Fitting a minibinder to an exposed strand edge of acetyl-coenzyme A synthetase

An exposed β-strand edge poses a mixed chemical problem. Its backbone amides and carbonyls need precisely aligned hydrogen-bond partners, while the side chains around it present nonpolar surface to be covered and charges to be paired or left in water. Such a site on bacterial acetyl-coenzyme A synthetase was the target of a 68-residue minibinder. All structures here were computed, and every outcome is a prediction about binding rather than a measurement.

Target sequence, possibly a single domain of the enzyme: MELPYVLECGISGAPDDIRGQVIKASIVLTAGTEGTDALKEEIQEYVKTHTAPYKYPRIVEFRESLPKTTSGKIMRRLL

Starting binder: PSPREAAIKMTPALIDIYDDAVKKAGGDSSPSDIEVTAKLNPDGTLTFSSNKADPEEGKRKVEEALRQ

In the starting model, binder residues V36, A38 and L40 of the first strand paired with the backbone of target I11, C9 and L7. The binder's first helix lay alongside, placing L14 against target C9 and I11, and I15 among target I11, I23, V47, K55 and P57. Binder R4 and D19 formed salt bridges with target E42 and K55, respectively. Each variant was made from, and compared with, the best binder so far, called the baseline.

1. S32M/I34L/P42I/S50N was predicted to bind about as well as the starting design, which remained the baseline. Methionine at binder position 32 reached target G13, A14 and P15, where serine had only grazed the surface. Binder I42 hydrogen-bonded to the backbone of target P4, whereas proline had paired with target L3. The binder's N-terminus lost its hold on target Y5, so gains and losses may have cancelled.

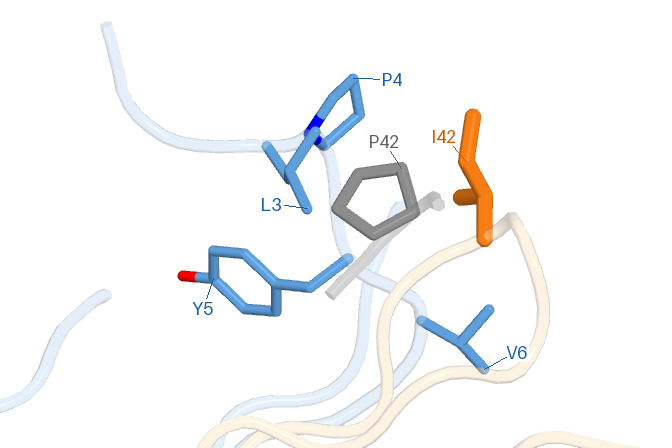
P42I beside target L3, P4, Y5 and V6, with the old side chain gray, the new one orange and target residues blue. The close-ups each come from a single predicted structure, whose polar contacts are dashed; the discussion ignores those that don't recur across predictions.

2. Y18F/S50H left computed binding essentially unchanged and was not kept. Removing the hydroxyl from binder Y18 ended its hydrogen bond to the backbone of target G13, but the ring still lay against target I11 and S12. That bond apparently added little, as often happens when water can take a partner's place. Binder position 50 made no lasting contact in either form.

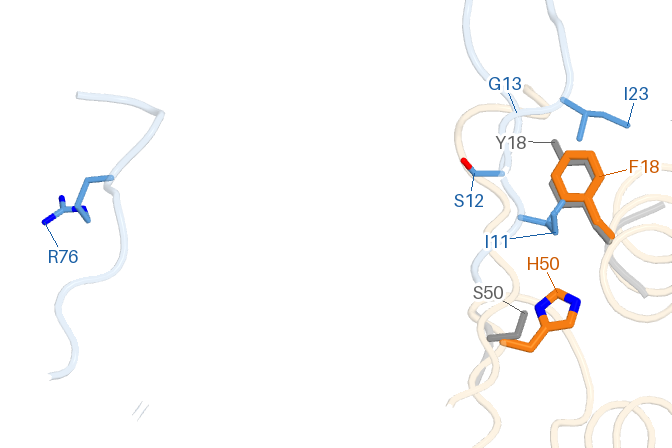
Y18F and S50H, shown with target I11, S12, G13, I23 and R76.

3. With E5A/I8L/L46V/K61R, predicted affinity stayed about level, and the baseline stood. Of these binder positions, only 8 lay in the interface. Leucine there kept isoleucine's contacts with target E42 and Y46 and traded target L39 for I43, in effect exchanging one nonpolar neighbor for another.

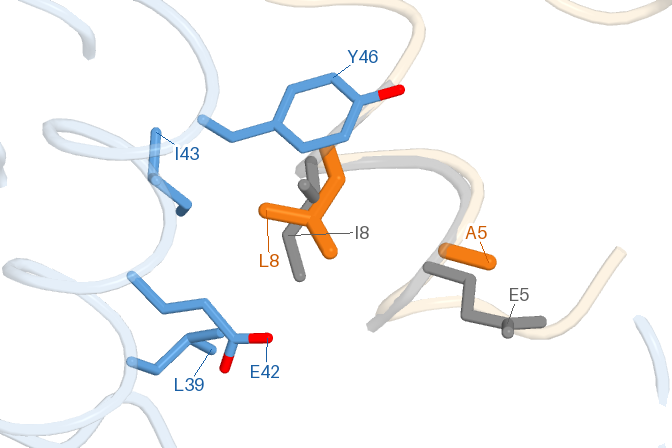
I8L and E5A, shown with target L39, E42, I43 and Y46.

4. A6G/L14F/E35I/V36I was predicted to bind far more weakly and was discarded. No reliable bound arrangement emerged, so the new contacts were unknown. Binder L14 and V36 had both met the target strand at I11, and enlarging them may have crowded the pairing. Glycine could also have loosened the binder helix, and binder E35 had rested against target R76, so no single change could be blamed.

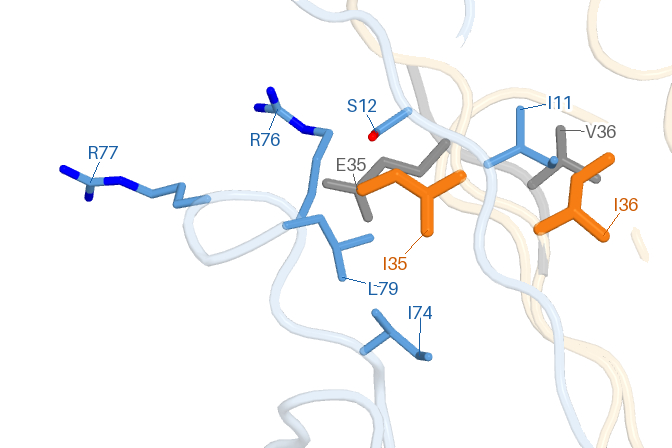
E35I and V36I, shown with target I11, S12, I74, R76, R77 and L79.

5. P31I/S32T made no appreciable difference to predicted binding and was set aside. Binder P31 had leaned on target Q21, and binder S32 had brushed target G13 and Q21. Neither replacement touched the target consistently, which suggested that these loop contacts were dispensable in the starting design.

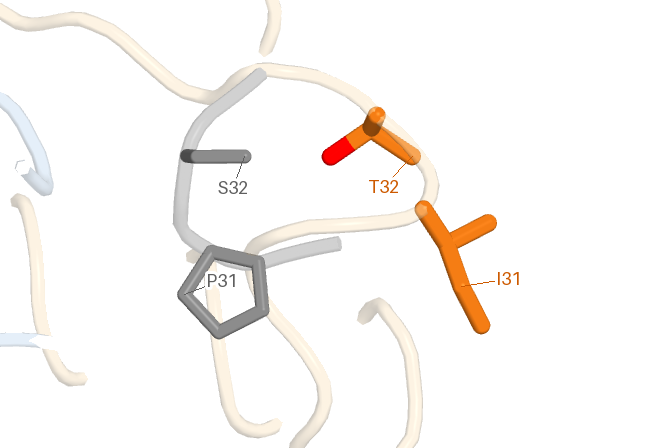
P31I and S32T, with the old binder superimposed on the new pose and no target residue near enough to draw.

6. I8K/T37S was predicted neither to strengthen nor to weaken binding appreciably, and was not retained. Binder K8 lay along target I43 and Y46 and formed a salt bridge with target E42, as lysine's hydrocarbon stem and charged tip allow. Binder S37, lacking threonine's methyl group, only skimmed target G10 and its neighbors. The effects may have offset each other, or both may have been small.

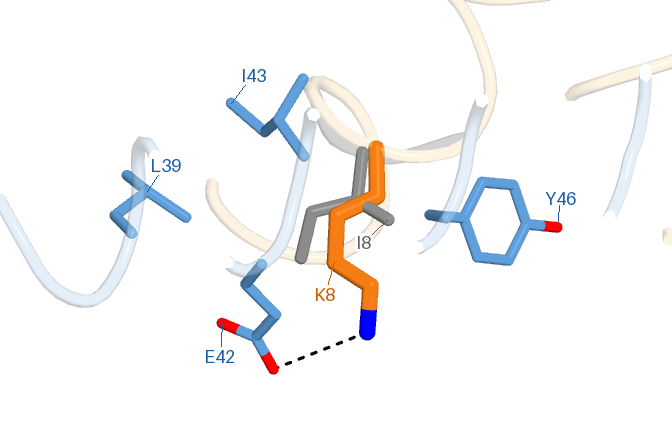
I8K beside target L39, E42, I43 and Y46.

7. Computed binding went down with A6V/K9F/A38Y/N51H, and the baseline was unchanged. Binder F9 gained packing against target Y46, as did binder H51 against target R76, while binder Y38 preserved the backbone bond to target C9. Elsewhere, binder P42 lost its bond to target L3, and binder K39 came near the like charge of target K68. The bulky tyrosine may have displaced the strand, although its effect was not isolated.

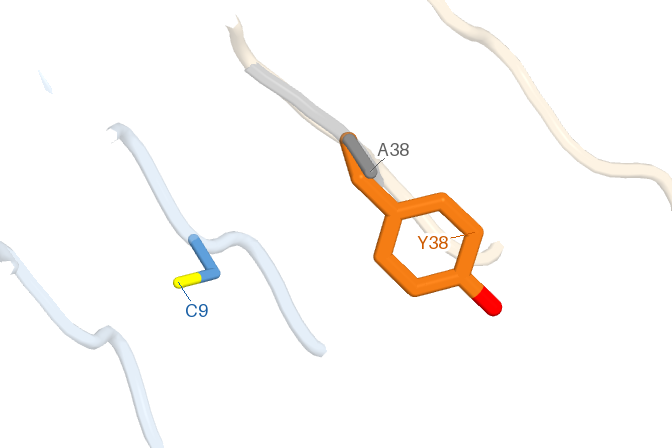
A38Y beside target C9.

8. I8M/P31R/A38L/D43T had roughly the baseline's predicted affinity and was not carried forward. Binder M8 still covered target E42 and Y46 but no longer reached target L39, and binder R31 took over proline's contact with target Q21. Binder L38 maintained the pairing with target C9, so a side chain larger than alanine could be accommodated in this setting. A new salt bridge between binder D16 and target K55 brought no evident net gain.

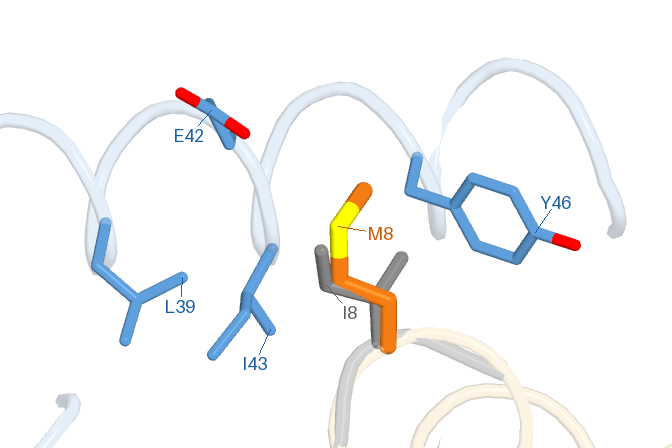
I8M beside target L39, E42, I43 and Y46.

9. For I34M/S49V, computed binding held steady, and the starting design remained the baseline. Methionine at binder position 34 made only glancing contact with target I11, S12 and G13, just as isoleucine had. Binder position 49 stayed out of the interface, so neither new side chain covered much target surface.

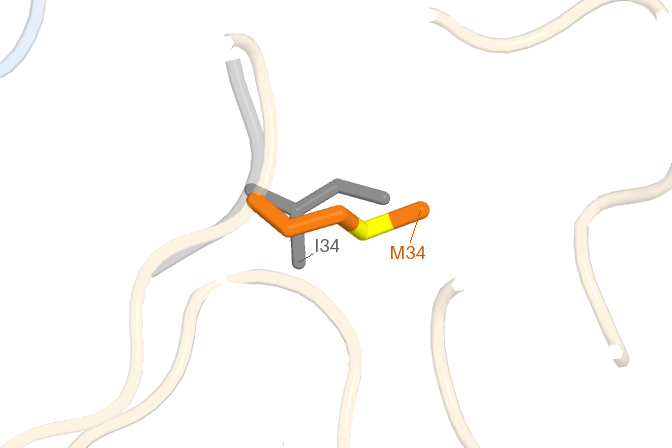
I34M, with no target residue near enough to draw.

10. I8L/P12A/Y18R/P42A was predicted to bind more tightly and became the baseline. Binder R18 kept tyrosine's packing against target I11 and S12, but hydrogen-bonded to target Q21 instead of the G13 backbone. Binder A12 retained only target Y46 among proline's partners, and binder A42 settled against target P4 in place of L3 and V6. Replacing a mid-helix proline restores a backbone amide hydrogen, which may have steadied the helix and helped binder D16 reach target T51. I8L had already appeared in a neutral variant, making the other changes likelier contributors, but their shares could not be separated.

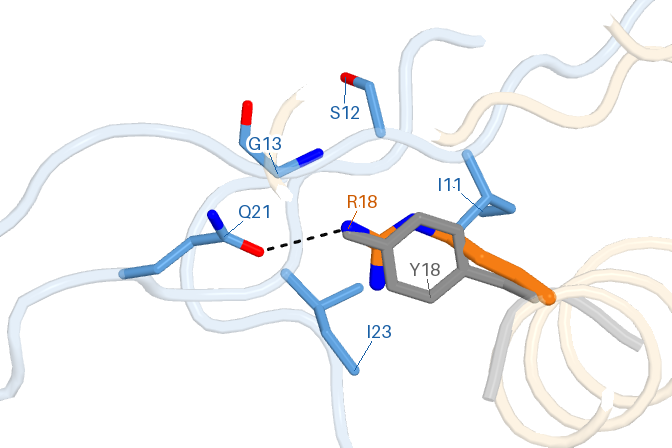
Y18R beside target I11, S12, G13, Q21 and I23.

11. Predicted affinity decreased sharply with V36L/A38K, which was dropped. Both backbone bonds, to target I11 and C9, survived, but binder L36 lost valine's packing against target I11, and binder R18 slipped off target S12. These modest losses hardly explained so large an effect. One possible cost was removing water from a charged lysine in largely nonpolar surroundings, and another was giving up valine's preference for a strand.

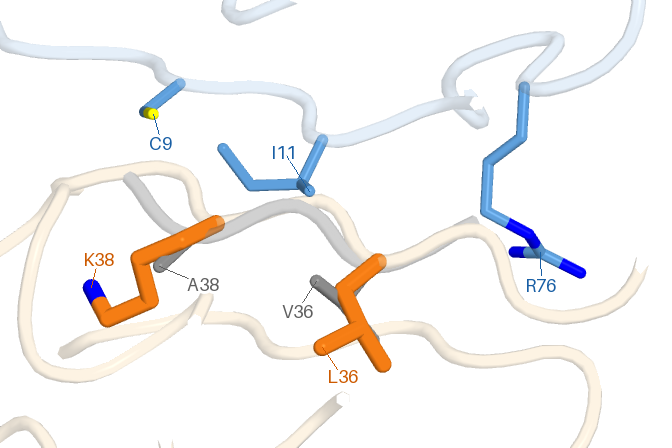
V36L and A38K, shown with target C9, I11 and R76.

12. L8T/L14R/I34V/D43S was predicted to weaken binding greatly and was rejected. The binder could not be placed on the target with any certainty. In the baseline, binder L14 had covered target C9 and I11, a nonpolar patch ill suited to arginine's charge, and binder L8 had covered target I43 and Y46. Making both positions more polar plausibly undermined the helix's binding face.

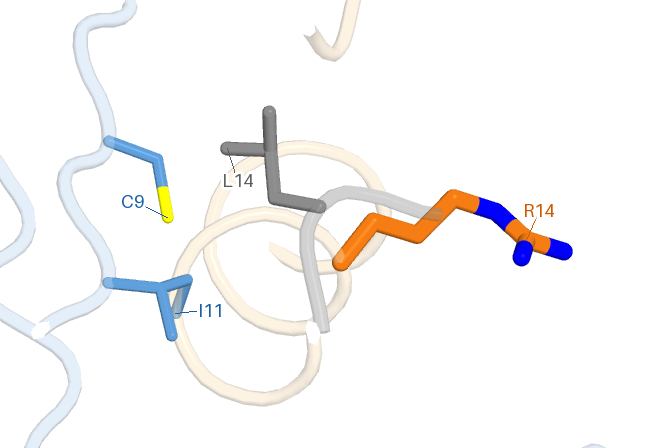
L14R beside target C9 and I11, with the variant superimposed on the earlier design's pose.

13. K9E/I15L/K39P/L40I was predicted to bind worse, so the baseline stood. Binder L15 kept isoleucine's nonpolar partners but lost target K55. Binder P39 touched target E8 and I74, where lysine had touched target V6 and E8, and binder A42 lost target P4. Proline generally fits poorly within a strand and may have distorted this one, although binder I40 still paired with target L7. Added packing, including binder E9 against target Y46, did not compensate.

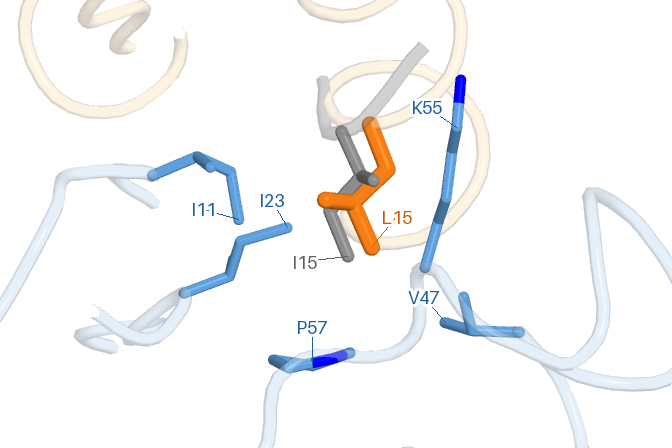
I15L among target I11, I23, V47, K55 and P57.

14. A38L/K39L lowered computed binding and was not kept. Binder L38 still paired with target C9, but binder L39 lost target V6, and binder A7 lost target L7. Because A38L had been tolerated in variant 8, suspicion fell on removing the positive charge beside target E8. That inference was tentative, since the earlier variant had a different baseline and other accompanying changes.

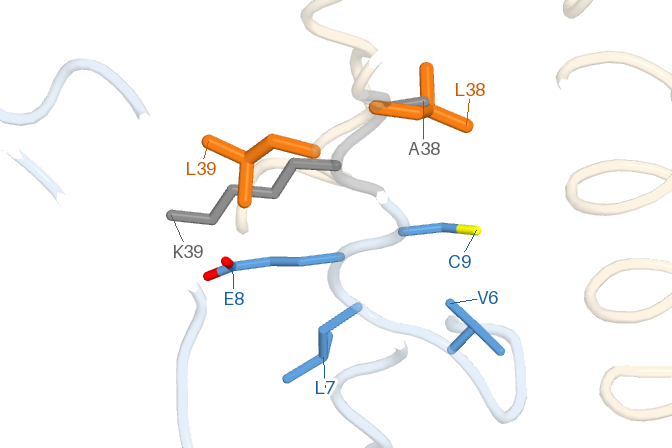
K39L and A38L beside target V6, L7, E8 and C9.

15. Predicted affinity increased with K23R/T37I, and both changes entered the baseline. Threonine at binder position 37 had rested on target G10 alone, whereas isoleucine also reached target I74 and L79. Glycine leaves room for a neighbor's side chain, and isoleucine offers more nonpolar surface while keeping the β-branching that suits a strand. Binder E35 gained a salt bridge, and binder S32 a backbone hydrogen bond, with target R77. Binder R23 remained near the like charge of target K55, so T37I was the more probable source of the gain, though it was not tested alone.

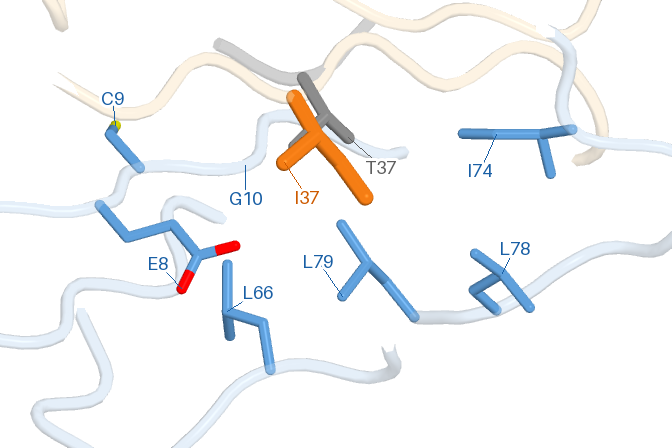
T37I among target E8, C9, G10, L66, I74, L78 and L79.

16. A7T/R18H/N41H/F48Y was predicted to bind more weakly and was set aside. Binder H18 retained arginine's contacts with target I11 and S12, while binder H41 gave up asparagine's contact with target L3. Binder T7 pressed against target L7 and I27, where alanine had made only light contact. Binder P3 lost target V6 and T33, and binder I15 lost target I23, suggesting that the helix had shifted, perhaps to admit the threonine.

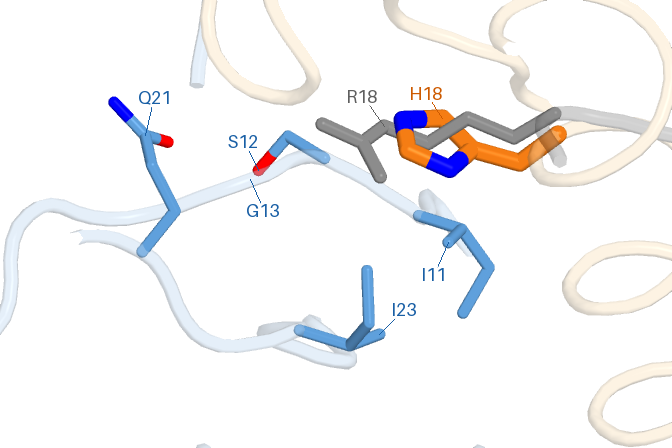
R18H beside target I11, S12, G13, Q21 and I23.

17. With G27P/S49R, computed binding went down, and the baseline was retained. Binder S49, out of contact in the starting design, by now hydrogen-bonded to target T69 and nestled against target G72 and I74. Arginine exchanged these contacts for a salt bridge with target E8 and a bond to the backbone of target P67, while binder I37 lost target I74. The long side chain may have disturbed a close fit with this loop. Binder position 27 made no lasting contact, but strain from proline could not be excluded.

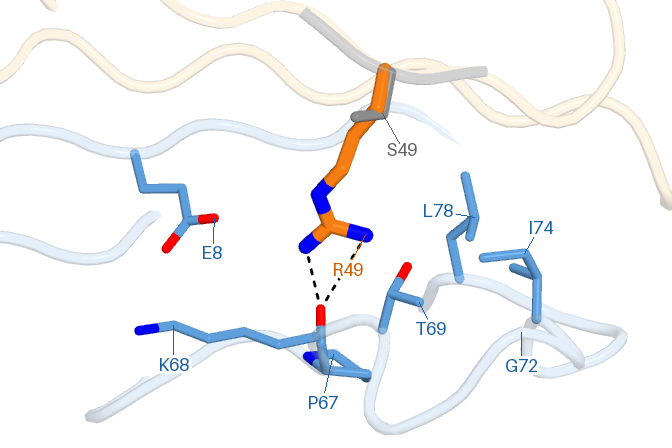
S49R among target E8, P67, K68, T69, G72, I74 and L78.

The best design was variant 15, which carried I8L/P12A/Y18R/K23R/T37I/P42A. It was predicted to bind far more tightly than the starting design, and its interface was modelled with confidence.

Final binder: PSPREAALKMTAALIDIRDDAVRKAGGDSSPSDIEVIAKLNADGTLTFSSNKADPEEGKRKVEEALRQ

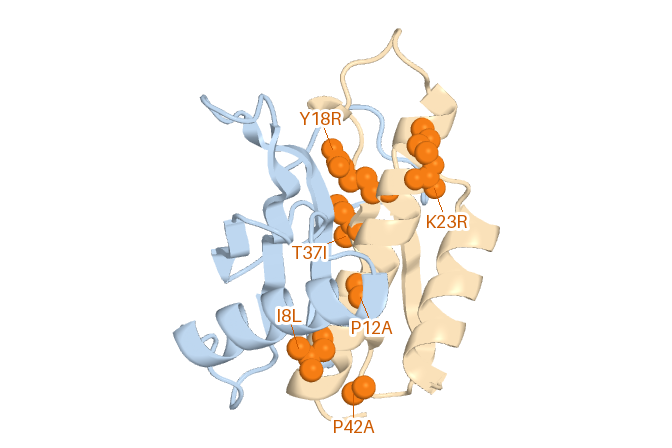
The final complex, with the target pale blue, the binder pale orange and side chains that differ from the start as orange spheres.

The predictions favored a binder that paired with the target's strand edge through positions 36, 38 and 40 and covered the adjoining nonpolar surface with a helix. On the binder strand, the preferred pattern was valine at 36, a nonpolar β-branched residue at 37 reaching target I74 and L79, alanine at 38, and lysine at 39 near target E2 and E8. A small polar residue at binder position 49 suited the target loop around T69.

On the binder helix, the predictions favored aliphatic L14 and I15 around target I11, with alanine at 12 and arginine at 18 as parts of a jointly beneficial set. Position 8 was more permissive, accepting isoleucine, leucine, methionine or lysine against target Y46. Complementary charges lined the rim, with binder R4 facing target E42, binder D16 and D19 facing target K55, and binder E35 facing target R77.

The combinations with the largest predicted losses put an aromatic or charged residue at binder position 14, or enlarged 36 while placing a charge at 38. Proline or leucine at 39 and arginine at 49 accompanied smaller losses. Each came with other changes, but together they suggested avoiding extra bulk and charge in the closely packed center of this interface.